# Side-chain swaps in a minibinder against the terminase small subunit

Target, the terminase small subunit: MTEYKDLKMKCTKADPQEPFFTEGKEYDIIKNACGYGIMDNDGEVPEYGTTLFELEQYLNEFWDSKFKLVNIDERTKIRSVFQRTLVQYNKDIAYLQNSIRRNKSNISETQLAVIKVQREAIQELYDEIFKGGNE

Starting minibinder: MDESESSESFRERIEALFVKLKERLIKKVKEILENDNDDPDVVERLIKRYKFFDDLLDEIIEI

Predicted structure:
């Protein structure tokens, strides 16, 4: 079953005059009252389509950059879980660092030390699992 | 290289890495807590602090 949530719009070729698209980047597909779209690098929605096929067609017709609908594969889904998790750890660490700076709590320093080790373990897992760099 | 790795092989590798790194993580956290000499209550708190680690693995398995 193919739904827009299981797909991304991949920029297969980026035109140098269109810096709001990055070659190789897979853009999340959004749906709203205007239809289906993608949010470009600048946070704007350059095209809407009534269907996913129309969106792909319009992006390729009205822009010099090229696009293709792609399935989100298993590895990409797993990578996203790790990336989301690491972002949250970074936020939690920053919060605890600021809290310690203001309040000087020994319990908070222990929590910070533990959460840092946890983040390091998650990062190491991520690196080991996806050793092939950006693949 | 991992270019042709099957989904089953990929998942087995992920699970093995989780086990290995969880064991190391528990050891490091015990060192941070200094006075935790096999006290069951402290070990239980350590496990609770790593519930997200197990939750992460569970989320990946469900994919």
């Amino acid at each position: 079953m193919t739904e827009y949530k299981d797909l991304k719009m991949k920029c297969t070729k980026a035109d140098p005059q269109e810096p709001f698209f990055t070659e190789g980047k897979e853009y999340d597909i959004i749906k709203n009252a205007c239809g289906y779209g993608i949010m470009d690098n600048d946070g704007e929605v350059p095209e809407y389509g009534t269907t996913l096929f129309e969106l792909e067609q319009y992006l390729n017709e009205f822009w010099d950059s090229k696009f293709k609908l792609v399935n989100i594969d298993e590895r990409t889904k797993i990578r996203s879980v790790f990336q989301r998790t690491l972002v949250q750890y970074n936020k939690d660490i920053a919060y605890l660092q600021n809290s310690i700076r203001r309040n000087k709590s020994n319990i908070s320093e222990t929590q910070l030390a533990v959460i840092k080790v946890q983040r390091e373990a998650i990062q190491e897992l991520y690196d080991e699992i996806f050793k092939g760099g950006n693949e | 290289m991992d270019e042709s790795e099957s989904s089953e092989s990929f998942r087995e590798r992920i699970e093995a890495l989780f086990v290995k790194l969880k064991e190391r993580l528990i050891k490091k956290v015990k060192e941070i807590l200094e006075n935790d000499n096999d006290d069951p209550d402290v070990v239980e708190r350590l496990i609770k602090r790593y519930k997200f680690f197990d939750d992460l693995l569970d989320e990946i398995i469900e994919i």

The 63-residue binder laid two helices across a helical site running from Glu74 to Phe130 of the target, so all lower residue numbers here belong to the binder. Binder Phe10, Ile14, Phe18 and Ile60 covered a hydrophobic patch formed by target Ile78, Phe82, Leu125 and Ile129. Further along, binder Leu25, Val29 and Ile32 covered target Val114 and Val117. Charged target residues, including Glu74, Arg75, Arg84, Glu124 and Glu128, bordered these surfaces.

All structures and binding changes were computed rather than measured. Each step applied its swaps to the best design so far, called the reference.

## Step 1: M1S + L46F

By the model's reckoning, the M1S + L46F variant was a stronger binder than the starting design. Leu46, in the binder's second helix, had made no stable contact, whereas the larger Phe46 reached target Gln111. Position 1 had no lasting contact as either residue, so the ring was the likelier contributor, although it was not tested alone. Both swaps were kept.

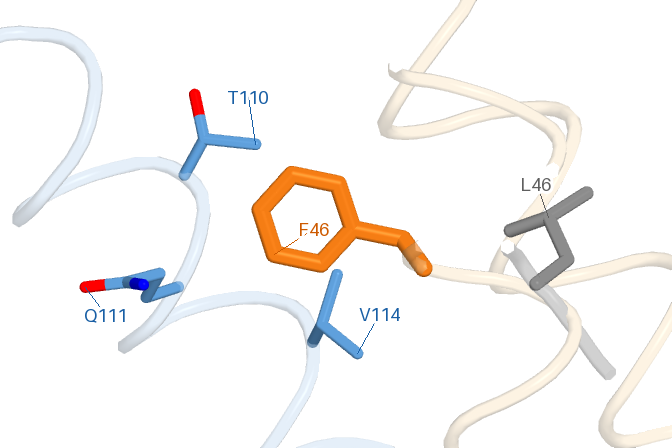
L46F is shown with the old side chain in gray, the new one in orange, and target Thr110, Gln111 and Val114 in blue. In every panel, a dashed line is a polar contact in that particular model; the text goes by what most predictions agree on, which may be fewer bonds.

## Step 2: L21K + F52R

Following L21K + F52R, the binder was predicted to bind more strongly. In the first helix, Leu21 had rested against target Glu124 and Leu125. Lys21 lay against Ala121 and Leu125 and formed salt bridges with Glu124 and Glu128, while binder Arg24 lost its bridge to Glu124. Lysine's hydrocarbon stem and charged tip plausibly suited this boundary between nonpolar and acidic surfaces. Arg52 only grazed the target, giving up the packing of Phe52 on Thr85 and Tyr89. This variant became the reference.

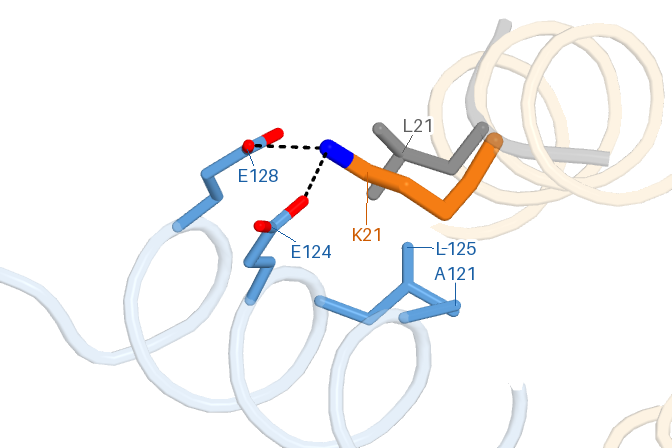
L21K is shown with target Ala121, Glu124, Leu125 and Glu128.

## Step 3: E5Q + L17Y

For predicted binding, E5Q + L17Y was strongly detrimental. Neutral Gln5, in the binder's opening loop, lost the salt bridge to target Arg75. Tyr17, in the first helix, extended its contacts from target Glu128 to Leu125 and Ile129, but binder Arg13 lost a hydrogen bond to the Ile129 backbone. Either the missing charge or the added bulk could have been responsible. Neither swap was kept.

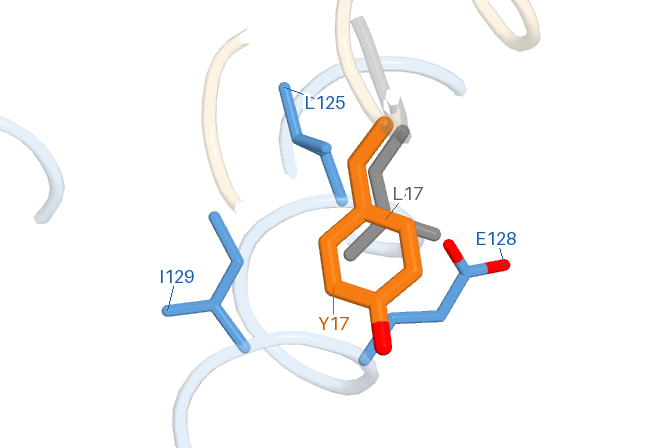
L17Y is shown with target Leu125, Glu128 and Ile129.

## Step 4: K21I + V29D

Once K21I + V29D was introduced, the modelled interaction weakened. Ile21 preserved nonpolar packing but could not form the salt bridges to target Glu124 and Glu128. Asp29 replaced valine's contact on target Val114 with a loosely placed carboxylate, probably a poor match for that hydrophobic surface. The reference stood.

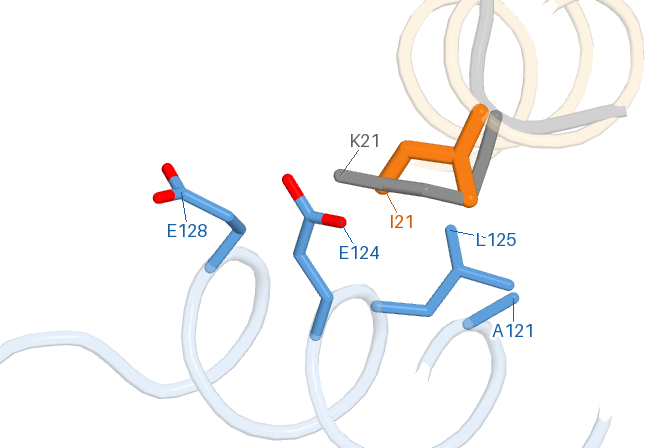
K21I is shown with target Ala121, Glu124, Leu125 and Glu128.

## Step 5: S7F + R49M

With S7F + R49M, binding was expected to be comparable to that of the reference. At the start of the first helix, Phe7 exchanged serine's hydrogen bond to target Glu74 for packing on Glu74 and Ile78, and binder Arg11 lost its salt bridge to Glu74. In the second helix, Met49 reached target Val114 and Gln118, whereas arginine had only brushed Gln111. Gains and losses may have cancelled, and the variant was set aside.

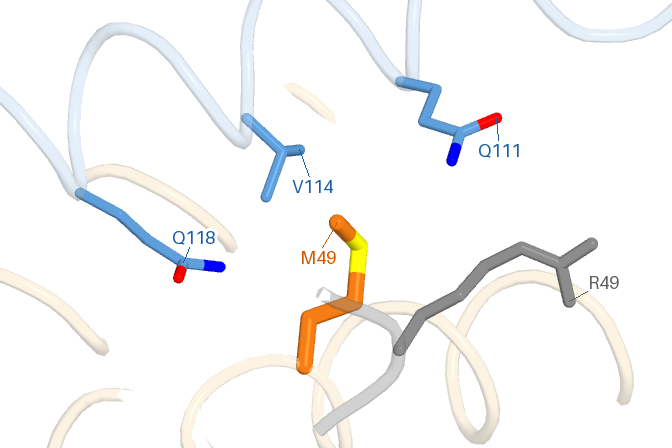
R49M is shown with target Gln111, Val114 and Gln118, the old binder overlaid on the new pose.

## Step 6: I14M + L17I

The model judged the I14M + L17I variant a weaker binder than the reference. Ile14 had spanned target Ile78 and Ile129, but Met14 held only Ile129, and binder Phe18 lost contact with target Phe82. Ile17 added contacts with Leu125 and Ile129, which apparently did not make up for a poorer fit on the hydrophobic patch. Both swaps were dropped.

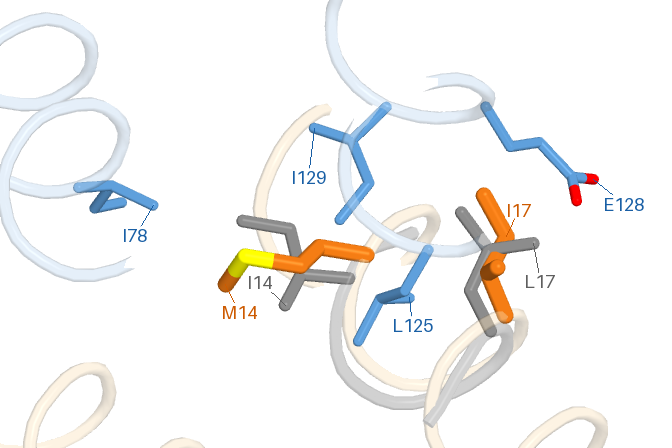
I14M and L17I are shown with target Ile78, Leu125, Glu128 and Ile129.

## Step 7: E5Q + I14W + R52K

Following E5Q + I14W + R52K, the binder was predicted to bind far more weakly. It could not be placed reliably, so its new contacts were unknown. Removing the charge that paired with target Arg75, or forcing tryptophan against Ile78 and Ile129, might each have disrupted the fit. Arg52 had made only marginal contact. The reference was retained.

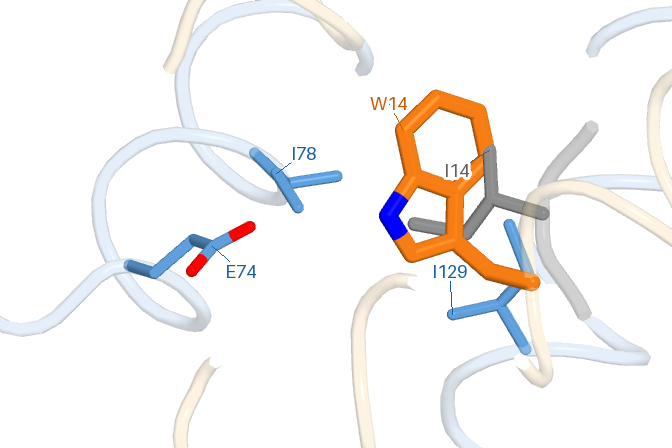
I14W is shown with target Glu74, Ile78 and Ile129.

## Step 8: E5D + I32D

For computed binding, E5D + I32D was highly detrimental. Asp5 kept the negative charge yet lost the bridge to target Arg75, suggesting that glutamate's length mattered. Late in the first helix, Ile32 had covered target Ala113, Val114 and Val117, whereas Asp32 made no lasting contact with this nonpolar patch. The variant was discarded.

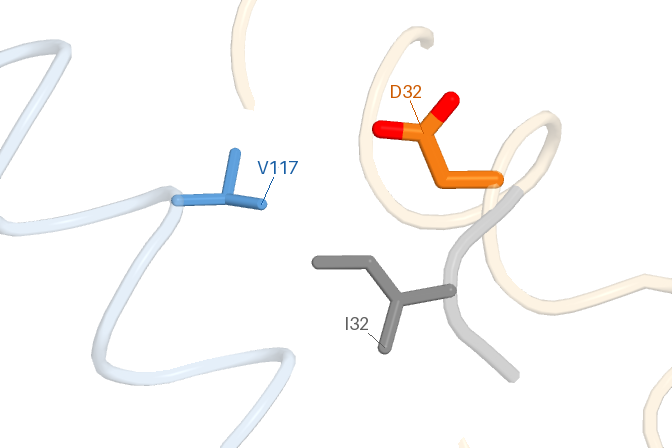
I32D is shown with target Val117, the old binder overlaid on the new pose.

## Step 9: L17V + I47V

Once L17V + I47V was introduced, the predicted interaction weakened. Val17 touched target Leu125 as well as Glu128, but binder Phe18 again lost Phe82, as it had alongside Ile17. A β-branched residue at position 17 may have shifted the neighbouring packing. In the second helix, Val47 lost the backbone hydrogen bond that Ile47 had made to target Gln118. Neither swap was carried forward.

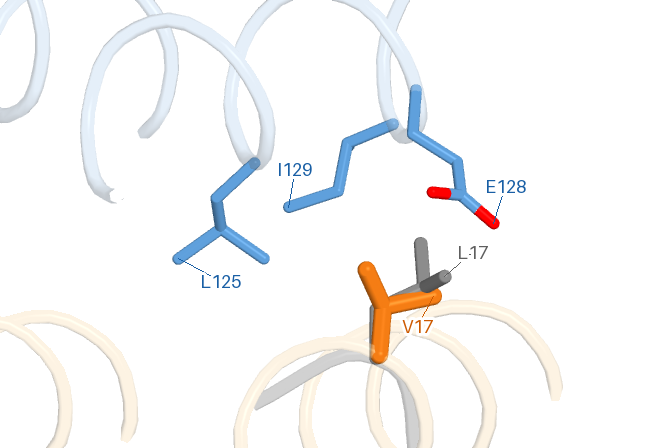
L17V is shown with target Leu125, Glu128 and Ile129.

## Step 10: L17F + F46L

With L17F + F46L, binding was expected to be much poorer. Phe46 had lain against target Thr110, Gln111 and Val114, and the return to leucine removed that packing. This agreed with step 1, although Phe17, which added a contact with target Ile129, could also have contributed to the decline. The reference was unchanged.

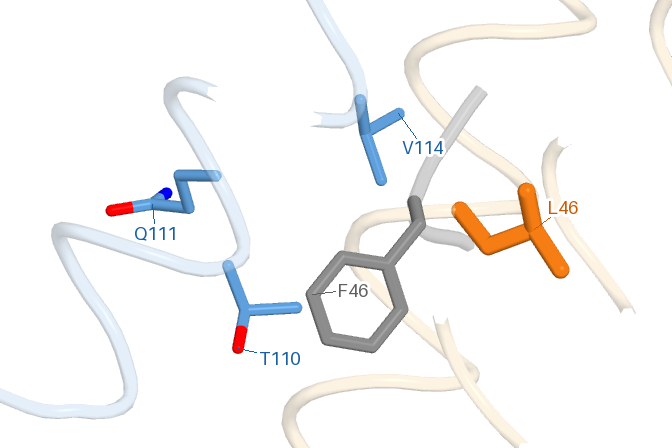
F46L is shown with target Thr110, Gln111 and Val114.

## Step 11: S7F + D38F + L56T

By the model's reckoning, the S7F + D38F + L56T variant was a stronger binder than the reference. In the second helix, Thr56 gave up leucine's contact with target Phe82, kept Ile122 and gained a hydrogen bond to Thr85. Nearby, binder Phe18 reached Ile122, Arg52 settled against Thr85, and the Phe53 backbone bonded to Tyr89.

Phe7 repeated the exchange seen in the neutral step 5, and the loop residue at 38 had no stable contact before or after. A closer fit around the smaller, polar Thr56 was therefore a plausible but unisolated cause. All three swaps entered the reference.

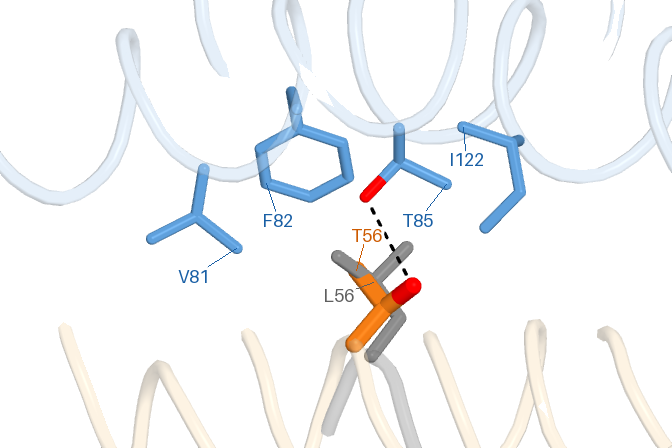
L56T is shown with target Val81, Phe82, Thr85 and Ile122.

## Step 12: S9E + R49M + E62A

Following S9E + R49M + E62A, the binder was predicted to bind about as strongly as before. Met49 preserved the backbone hydrogen bond to target Gln118 and added packing on Gln111, Val114 and Ile115, while binder Phe53 lost Ala121. Positions 9 and 62 did not engage the target in either form. The swaps were not adopted.

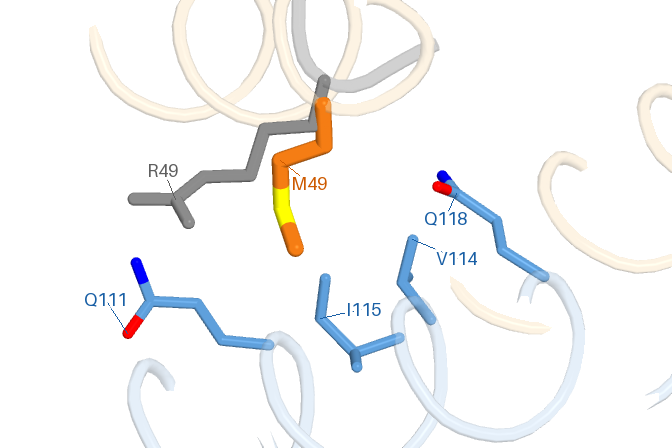
R49M is shown with target Gln111, Val114, Ile115 and Gln118.

## Step 13: L33A + Y50L

For modelled binding, L33A + Y50L was neutral. Position 33, in the first helix, only skimmed target Thr110 as either residue. Leu50, in the second, sat more firmly on target Gln118 than tyrosine had, but binder Arg49 lost its backbone bond to that residue and Ile32 lost Val114. The trade appeared even, and the reference stood.

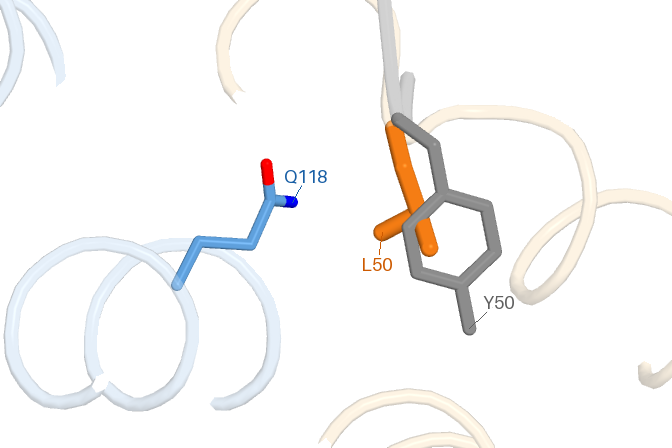
Y50L is shown with target Gln118.

## Step 14: Y50L + I61Q

Once Y50L + I61Q was introduced, the predicted interaction persisted essentially unaltered. Leu50 again met target Gln118 while the Arg49 backbone bond disappeared, and binder Phe46 lost Thr110 and Gln111 without an evident net penalty. Position 61, late in the second helix, stayed out of the interface. Neither swap was kept.

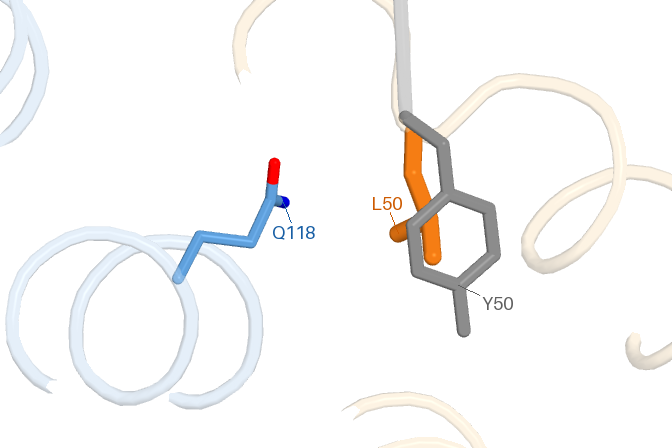
Y50L is shown beside target Gln118.

## Step 15: V29R + Y50T

With V29R + Y50T, binding was expected to be poorer. Arg29 lost valine's packing on target Val114, while Thr50, like tyrosine, scarcely reached Gln118. Together with step 4, this suggested that a charge of either sign was unsuited to position 29, though neither was tested alone. The variant was dropped.

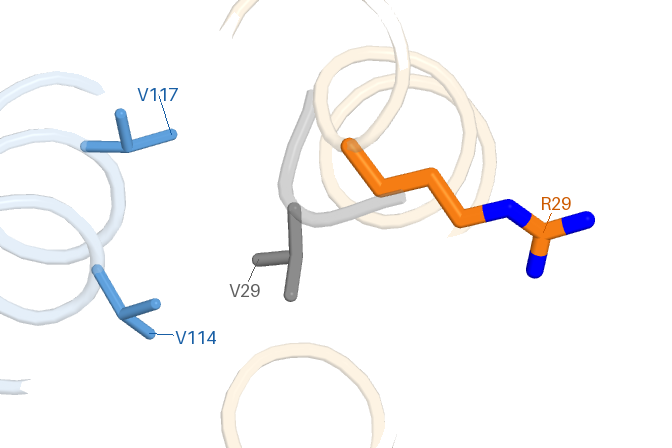
V29R is shown with target Val114 and Val117.

## Step 16: D36M + I63V

The model rated the D36M + I63V variant about as good a binder as the reference. In the loop between the helices, Met36 exchanged aspartate's hydrogen bond to target Thr110 for packing on Asn106. The terminal Val63 kept isoleucine's contacts with target Glu74, Lys77 and Ile78, so the extra carbon seemed dispensable. The reference was retained.

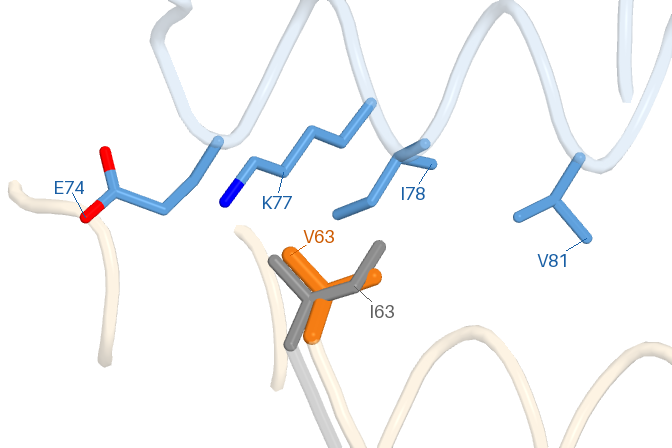
I63V is shown with target Glu74, Lys77, Ile78 and Val81.

## Step 17: R11K + R49M + Y50L

Following R11K + R49M + Y50L, computed binding was about as strong as before. Met49 added packing on target Gln111, Val114 and Ile115 and kept its backbone bond to Gln118, against which Leu50 also settled. Lys11 brushed target Ile78, where arginine had made no stable contact. The added contacts did not explain the flat outcome, and the swaps were left out.

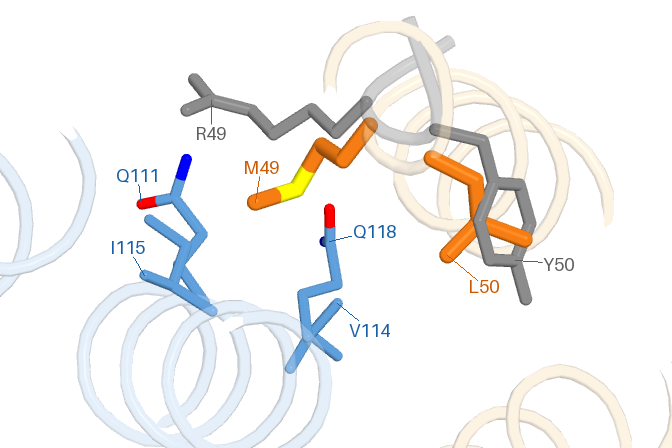
R49M and Y50L are shown with target Gln111, Val114, Ile115 and Gln118.

## Step 18: R13L + I32V + F53M

For predicted binding, R13L + I32V + F53M was severely detrimental, and no dependable bound arrangement emerged. In the reference, Phe53 lay against target Ala121, Ile122 and Leu125, Ile32 covered the Val114 patch, and Arg13 only grazed Ile129. Losing the ring and shortening Ile32 may have undermined both hydrophobic regions, but the effects could not be separated. The variant was rejected.

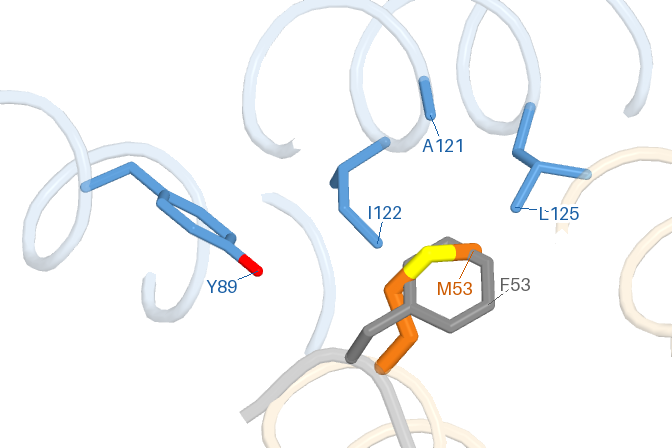
F53M is shown with target Tyr89, Ala121, Ile122 and Leu125.

## Step 19: I14L + L25D + F46W

Once I14L + L25D + F46W was introduced, the modelled interaction weakened greatly. Leu14 kept isoleucine's partners, and Trp46 met target Gln111 and Val114 instead of Thr110 and Gln111. Asp25 lost leucine's contact with target Gln118 and put a charge against Val117, perhaps the costliest change. The backbone bonds from binder Arg49 and Phe53 also disappeared. None of the swaps was kept.

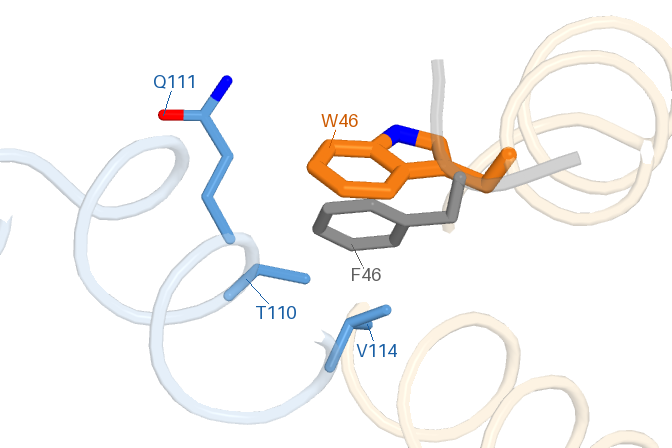
F46W is shown with target Thr110, Gln111 and Val114.

## M1S + S7F + L21K + D38F + L46F + F52R + L56T

The best design came from step 11 and combined the swaps of steps 1, 2 and 11. It was predicted to bind far better than the starting design, with a confidently modelled interface.

Final sequence: SDESESFESFRERIEALFVKKKERLIKKVKEILENDNFDPDVVERFIKRYKRFDDTLDEIIEI

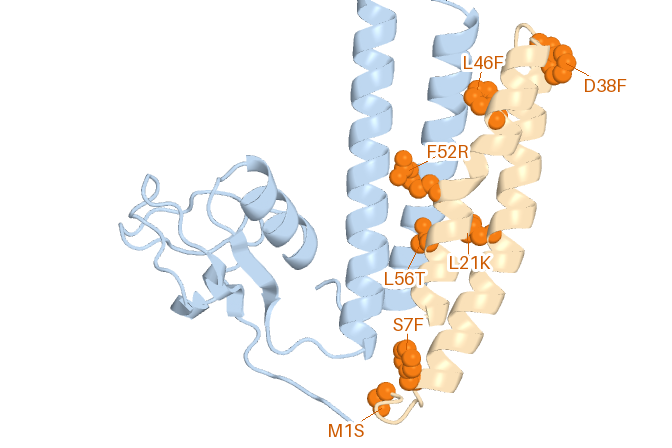
The final complex is shown with the target in pale blue, the binder in pale orange, and side chains that differ from the start as orange spheres.

## What the predictions favored

The predictions favored a hydrophobic binder face, with Phe10, Ile14, Phe18, Phe53 and Ile60 over target Ile78, Phe82, Ile122, Leu125 and Ile129. Aliphatic Leu25, Val29 and Ile32 suited the patch around target Val114 and Val117, and aromatic Phe46 extended the interface to Thr110 and Gln111.

Polar residues were favored where they had partners. Binder Glu5 reached target Arg75, Lys21 paired with Glu124, and the small Thr56 hydrogen-bonded to Thr85. In the final design, binder Arg52 and Glu59 also formed salt bridges with target Asp92 and Arg84, respectively.

The predictions argued against charges at binder positions 25, 29 and 32, and against replacing Glu5, Ile14, Leu17, Phe46 or Phe53, although each inference rested on combined swaps. Extra packing from positions 49 and 50 brought no computed gain. Overall, the model favored nonpolar side chains fitted to the target's hydrophobic patches, with complementary charges at their edges.